# Design review: a minibinder against an Actinokineospora PAS fold-4 protein

The target is a PAS fold-4 domain-containing protein from Actinokineospora.

Target sequence: MTGFSGGGVLEALTCFEQATVVLALCDGPDLVVRTVNAAGRAALGDDLVGGPLPVEGHAEGVAGVLAGADEYRAEGVRVGAATVDAVFRPVRNRDGGVTGVTFEGRLRG

Starting binder: SADDLPKIEAAFKLVFRVQKRHLRKNPKLTVKQLKAKKKKFIKGFKLFVKLAKEDAKEAPPELDDDYEELIENVKELFDDLLEVLEAEIRKRS

Predicted starting complex, target first:
Amino acid sequence: MTGFSGGGVLEALTCFEQATVVLALCDGPDLVVRTVNAAGRAALGDDLVGGPLPVEGHAEGVAGVLAGADEYRAEGVRVGAATVDAVFRPVRNRDGGVTGVTFEGRLRG
Amino acid sequence: SADDLPKIEAAFKLVFRVQKRHLRKNPKLTVKQLKAKKKKFIKGFKLFVKLAKEDAKEAPPELDDDYEELIENVKELFDDLLEVLEAEIRKRS
Repeated sequence: MTGFSGGGVLEALTCFEQATVVLALCDGPDLVVRTVNAAGRAALGDDLVGGPLPVEGHAEGVAGVLAGADEYRAEGVRVGAATVDAVFRPVRNRDGGVTGVTFEGRLRG
Repeated sequence: SADDLPKIEAAFKLVFRVQKRHLRKNPKLTVKQLKAKKKKFIKGFKLFVKLAKEDAKEAPPELDDDYEELIENVKELFDDLLEVLEAEIRKRS
């Protein structure tokens, strides 16, 4: 899986890297960032991978996604120093269990 | 591993969902820009298929069906993205 490990595959897709919204793939209930695009690194710092996505609040909505809800949307979500309109969606393994989330954040400013 | 394949599929779902919205809701994209995006999307998909097939050769043979399913599912997402892209090119031509 060397060419397929998280960040490598996503970075080979130039549309992920160059999207104008913040995109991230996060593992587990602690939202450990596996990969993040250029917009995310510019807005949130370039040392996010390996640490938790720094979302303030919204724990109930995110927990809903981790428990199997199809999405959680919220406006004005504080993520580190940025404020975004956010969408969280589940990443499901083959058994249907939720193993993480995808994050999409449109910057307000 | 087998757990990585669903994560890769989820990443493609995320990226293509964002791209479809961008294509539909951004009237400033010119036909020239849309054609350039089409070329990049095709190149990206071909690279994905190549890498997936190379990875499948090194993976346990029990996962062959999982790799085929991944490639098929991503192709469906990609074909849908191309359909949106072609429709936007037609609208602005």

All structures and binding effects described here are computed predictions, not measurements.

## 1. I8->T

Binder I8, in helix 1, rests against target F4. The I8->T form is predicted to grip the target about as tightly as the starting design, which remains the incumbent. Threonine still meets F4, so a smaller side chain seems sufficient for this contact.

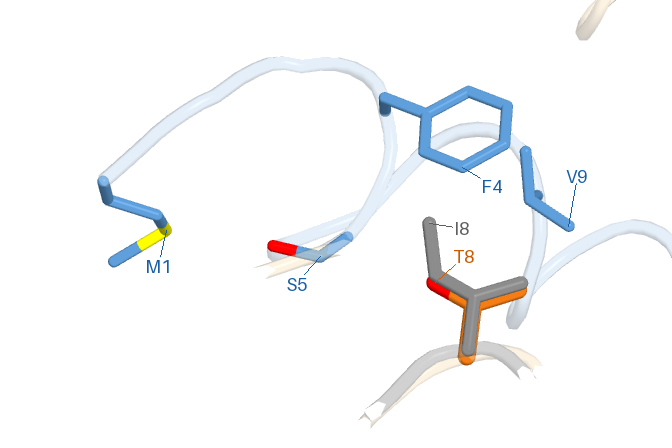
I8->T, with the old side chain gray, the new one orange, and target M1, F4, S5 and V9 blue. These views use one predicted model apiece and draw its polar contacts as dashes; the text follows the consensus of the predictions, so the two can differ.

## 2. D55->E

Binder D55, in helix 2, lies against target M1. With D55->E, predicted binding is on par with the incumbent, and the substitution is set aside. The longer side chain reaches target F4 instead, apparently an even trade.

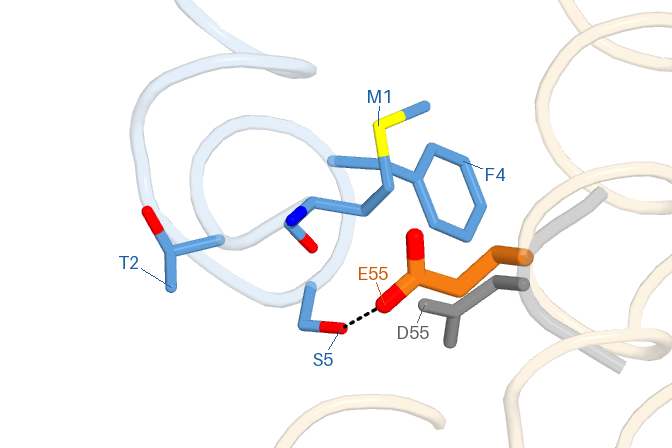
D55->E beside target M1, T2, F4 and S5.

## 3. L51->W

Binder L51, in helix 2, only grazes target G3 and F4. Modelled affinity is retained after L51->W, and the incumbent stays. Tryptophan settles against target S5, but this small polar residue probably offers a large ring little to bury.

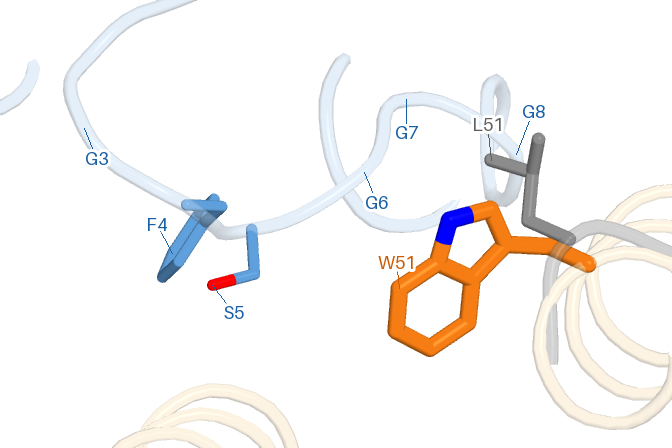
L51->W beside target G3 through G8.

## 4. A10->V, R21->H, F41->Y

In binder helix 1, A10 touches target V91 and R21 forms a salt bridge with target E104. In helix 2, F41 meets target C15. Predicted binding deteriorates versus the incumbent. The variant cannot be placed reliably on the target, so its contacts offer no explanation.

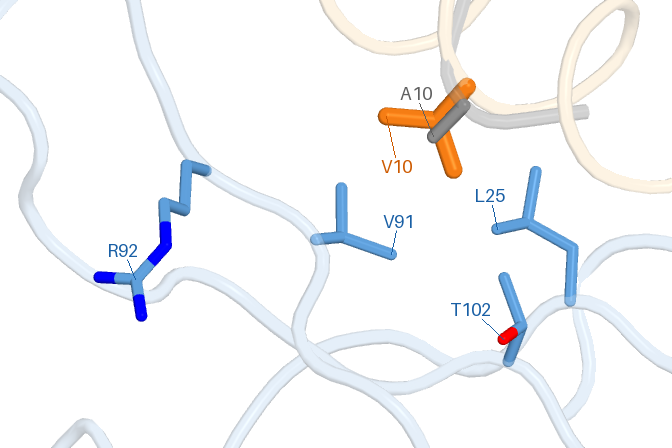
A10->V beside target L25, V91, R92 and T102.

## 5. P6->L, H22->Y, A52->V

Binder P6 sits against target N93 and binder A52 against target F4, while binder H22 has no stable partner. This form is predicted to grip more tightly and becomes the incumbent.

L6 spans target N93 and R94, and E69 in binder helix 3 gains a salt bridge to R94. Y22 still lacks a partner, and V52 only brushes F4. Better engagement of the R94 loop may explain the gain, though no substitution is isolated.

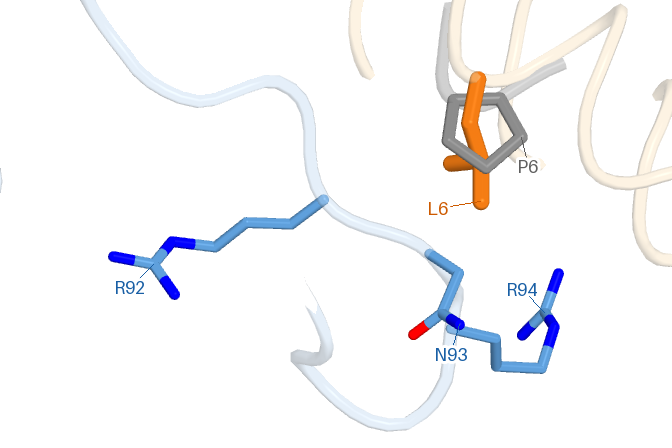
P6->L beside target R92, N93 and R94.

## 6. K7->R, R21->W, L51->M

Binder K7 and R21 form salt bridges with target D27 and E104 respectively, and binder L51 now contacts target V9. The variant is predicted to be a poorer binder than the incumbent.

The binder shifts, leaving R7 skimming target L25 and D27, W21 against target R106 and M51 against target G3. Losing both salt bridges is a plausible cause.

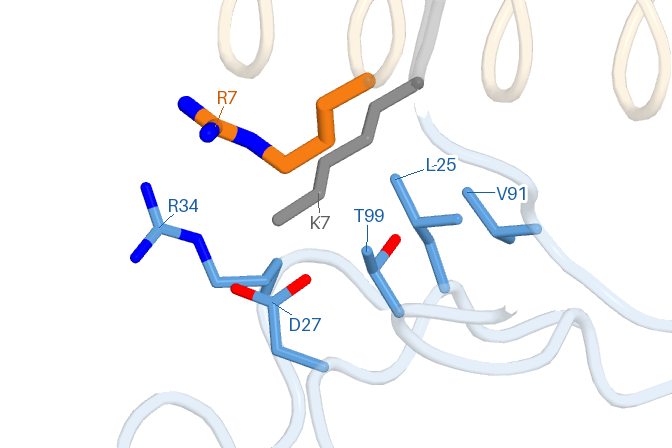
K7->R beside target L25, D27, R34 and V91.

## 7. L6->F, R21->D, E69->W

Binder L6 touches target N93 and R94, while binder R21 and E69 pair with target E104 and R94. Computed affinity is diminished versus the incumbent.

In an altered pose, F6 keeps leucine's partners, D21 pairs with target R106, and W69 leans on R94 without a salt bridge. The new contacts seem not to repay the original charge pairs.

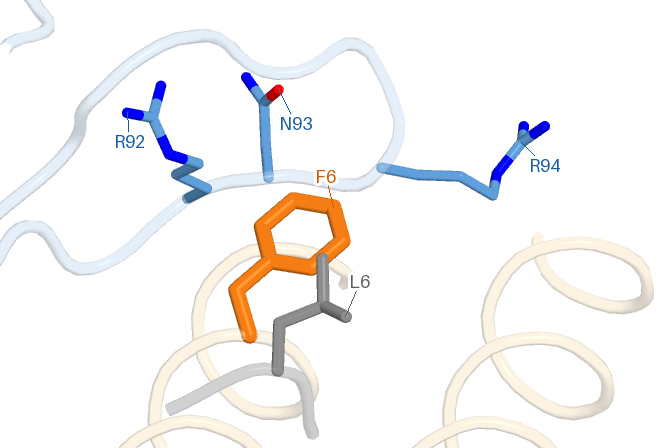
L6->F beside target R92, N93 and R94.

## 8. L14->E

Binder L14, midway along helix 1, rests on target strand residues L23 and T102. Modelled binding deteriorates with L14->E. Glutamate keeps T102 and forms a salt bridge with target R89, but loses L23 and approaches the like charge of target E104. The site probably suits a nonpolar side chain better.

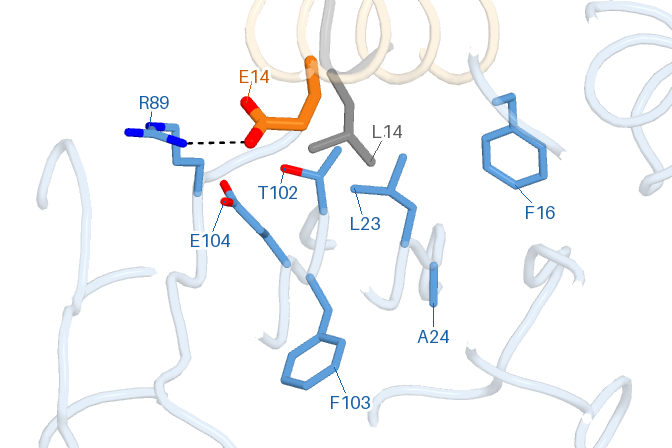
L14->E beside target L23, R89, T102 and E104.

## 9. V52->A, D55->E

Binder V52 and D55 make only glancing contact with target F4 and M1 respectively. The doubly substituted form is predicted to grip far more tightly and becomes the incumbent.

The restored A52 and the new E55 both press against F4, and binder D4 gains target S5. Helix 2 may now fit the target's N-terminal loop better. D55->E was neutral in round 2, also alongside A52, so any benefit from it appears to depend on context.

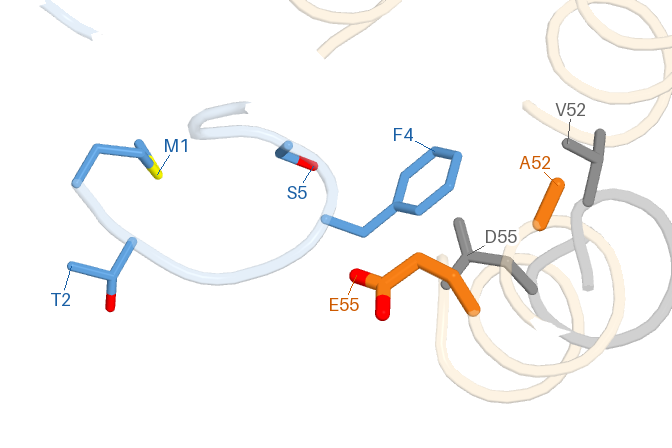
D55->E and V52->A beside target M1, T2, F4 and S5.

## 10. I8->V, F48->Q, A52->S

Binder F48 and A52 both contact target F4, which binder I8 now touches only lightly. The result is predicted to be a far poorer binder than the incumbent.

V8 and S52 meet F4, with S52 hydrogen bonding to its backbone, and Q48 lies against target V9. The binder moves, and its D4, L5 and K7 lose contacts. Making a nonpolar face of helix 2 polar may cost more than the hydrogen bond returns.

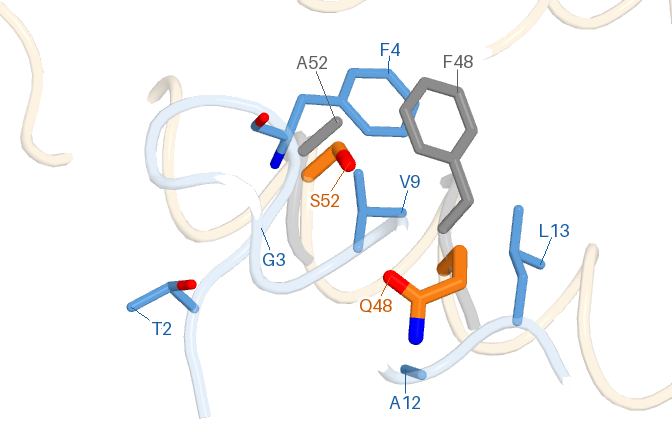
F48->Q and A52->S beside target F4, V9, A12 and L13.

## 11. K7->R, R21->L

Binder K7 lies across target L25, V91 and T99 and pairs with D27. Binder R21 pairs with target E104. Predicted affinity is greatly diminished.

R7 keeps the D27 bridge but rests on target F4 in a shifted pose, and L21 scarcely reaches target R106. Binder R17 takes over E104, while binder D4 loses its bridge to target R34. Disturbed seating of helix 1 is a likely cause, and either substitution could contribute.

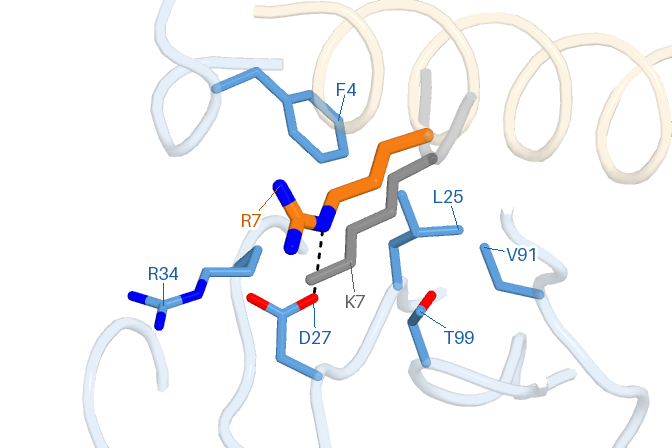
K7->R beside target F4, L25, D27 and V91.

## 12. A11->F

Binder A11, in helix 1, touches target L10. Computed binding improves greatly with A11->F, making this the incumbent.

The ring reaches target helix residue L13 and strand residues L23, A24, L25 and T35. The pose adjusts, bringing binder V15 onto target L13 while binder L5 leaves target F4. The gain belongs to this one substitution, which probably fills a largely hydrophobic space that alanine left open.

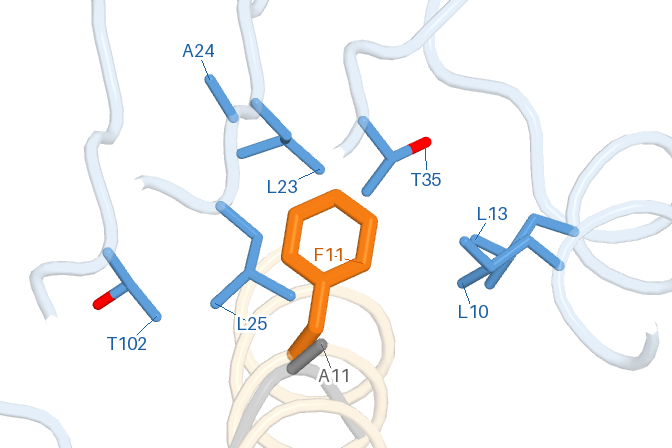
A11->F beside target L10, L13, L23, A24, L25 and T35.

## 13. K7->R, V18->L, K40->R

Binder K7 still spans target L25, V91 and T99 and pairs with D27. Binder V18 contacts target V21, L23 and E104, and binder K40, in helix 2, meets target C15. This form is predicted to grip far less tightly.

R7 keeps its salt bridge but loses its packing, L18 loses E104, and R40 merely grazes target E11. Although chemically conservative, the larger side chains appear to fit less well.

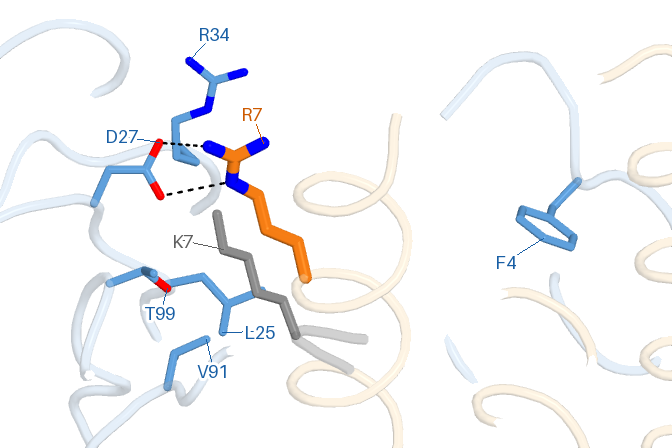
K7->R beside target L25, D27, V91 and T99.

## 14. F48->L, L81->E

Binder F48 contacts target V9, and L81, in binder helix 3, rests on target F16. The pair yields a far poorer predicted binder than the incumbent.

The pose changes, L48 meets target L10, and E81 finds no lasting partner. The binder's own F16 also loses target F16. Placing a charge in the hydrophobic cover around that ring is a plausible cause, though its effect cannot be separated from F48->L.

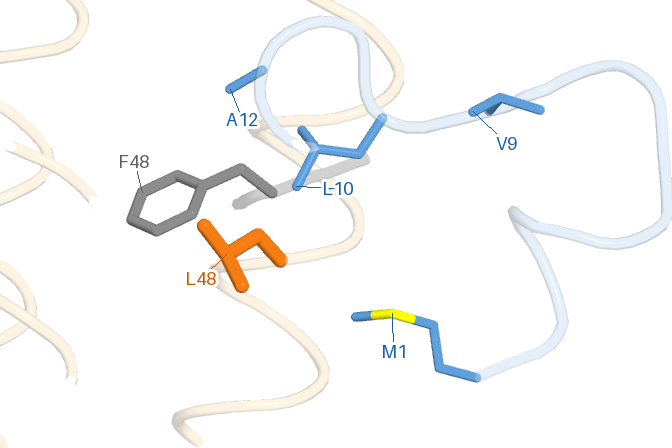
F48->L beside target M1, V9, L10 and A12.

## 15. R17->V, V18->L

Binder R17 lies against target R89 despite their like charges, and binder V18 touches target V21, L23 and E104. Modelled affinity is diminished versus the incumbent.

V17 makes no consistent contact. L18 gains a backbone hydrogen bond to target Q18 but leaves V21, and binder R21 loses its E104 bridge. These losses may outweigh any relief of charge repulsion.

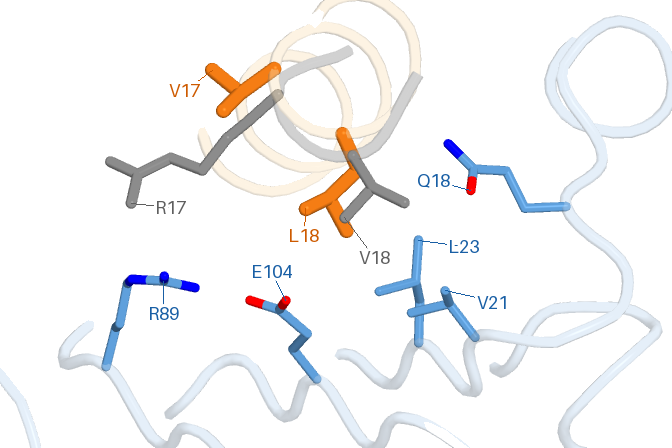
V18->L and R17->V beside target Q18, V21, L23, R89 and E104.

## 16. L5->F, F12->W

In binder helix 1, L5 touches target S5 and F12 touches target L13. Predicted binding deteriorates sharply.

F5 meets target M1 instead, and W12 meets target A12. Binder K7 loses target L25 and T99, and binder V15 loses L13, suggesting that the added bulk disrupts packing along the helix.

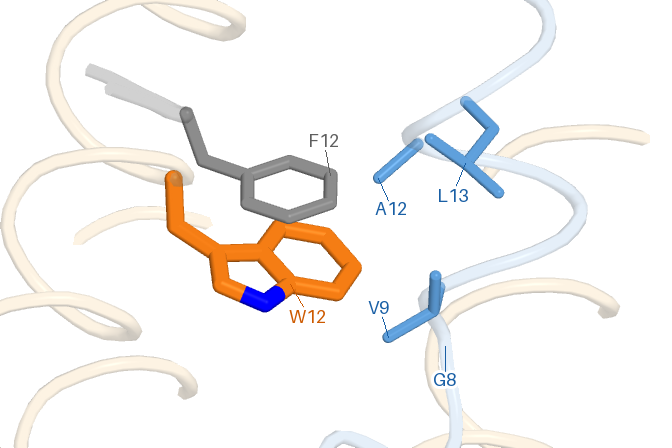
F12->W beside target G8, V9, A12 and L13.

## 17. D4->H, G44->E

Binder D4 contacts target F4 and S5 and hydrogen bonds to the S5 backbone. G44, in binder helix 2, just brushes target A12, C15 and F16. This form is predicted to grip less tightly than the incumbent.

H4 keeps F4 and trades S5 for a hydrogen bond to target R34. E44 presses on C15 and F16, while binder F78 loses target F16 and binder Q19 loses its hydrogen bond to target E17. Glutamate may crowd a nonpolar patch, though losing S5 could also matter.

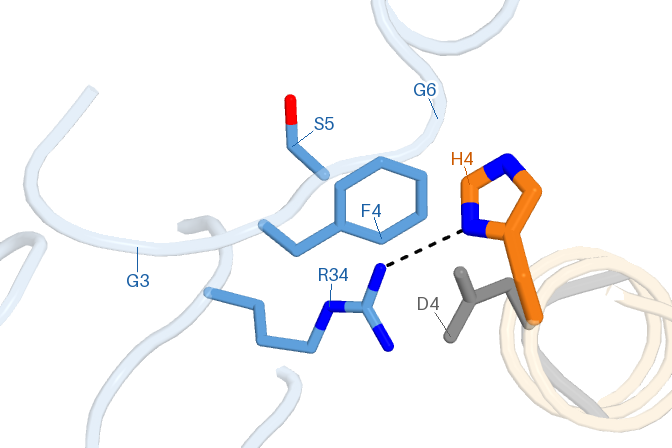
D4->H beside target F4, S5, G6 and R34.

## The final design and what the target favors

The best design is the incumbent from round 12. It carries P6->L, A11->F, H22->Y and D55->E and is predicted to bind far better than the start, with a confidently modelled interface.

Final binder: SADDLLKIEAFFKLVFRVQKRYLRKNPKLTVKQLKAKKKKFIKGFKLFVKLAKEEAKEAPPELDDDYEELIENVKELFDDLLEVLEAEIRKRS

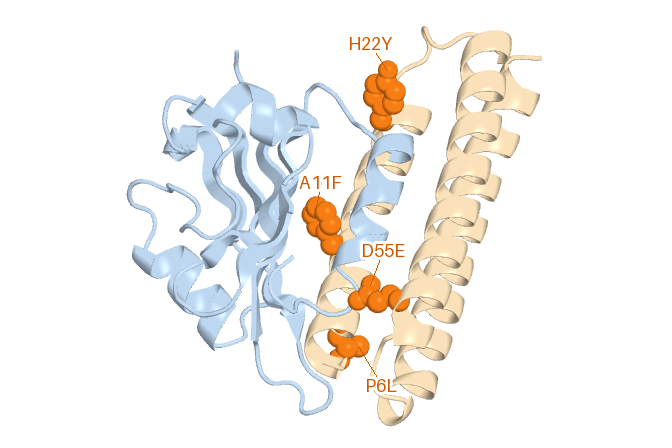
The final complex, with the target pale blue, the binder pale orange and side chains that differ from the start as orange spheres.

The predictions favor a hydrophobic face on binder helix 1. The clearest evidence supports phenylalanine at position 11, between the target's helix and strands, and leucine rather than glutamate at 14. Binder F12, V15 and V18 extend this face. Binder F41, F78 and L81 cover target F16, while binder F48 and L51 meet target V9.

Around that core, the models favor salt bridges from binder K7 to target D27, binder R21 to target E104, and binder D66 and E69 to target R94. They also favor binder L6 by the R94 loop and a small A52 together with E55. These preferences rest on modelled contacts and grouped substitutions, so they are less certain.

The predictions argue against adding polar or charged groups to the nonpolar patches, or enlarging binder L5, F12 or V18. Every variant replacing binder K7, R21 or F48 also fares worse, though always alongside other substitutions. A new salt bridge or hydrogen bond seems a poor trade when it costs existing packing.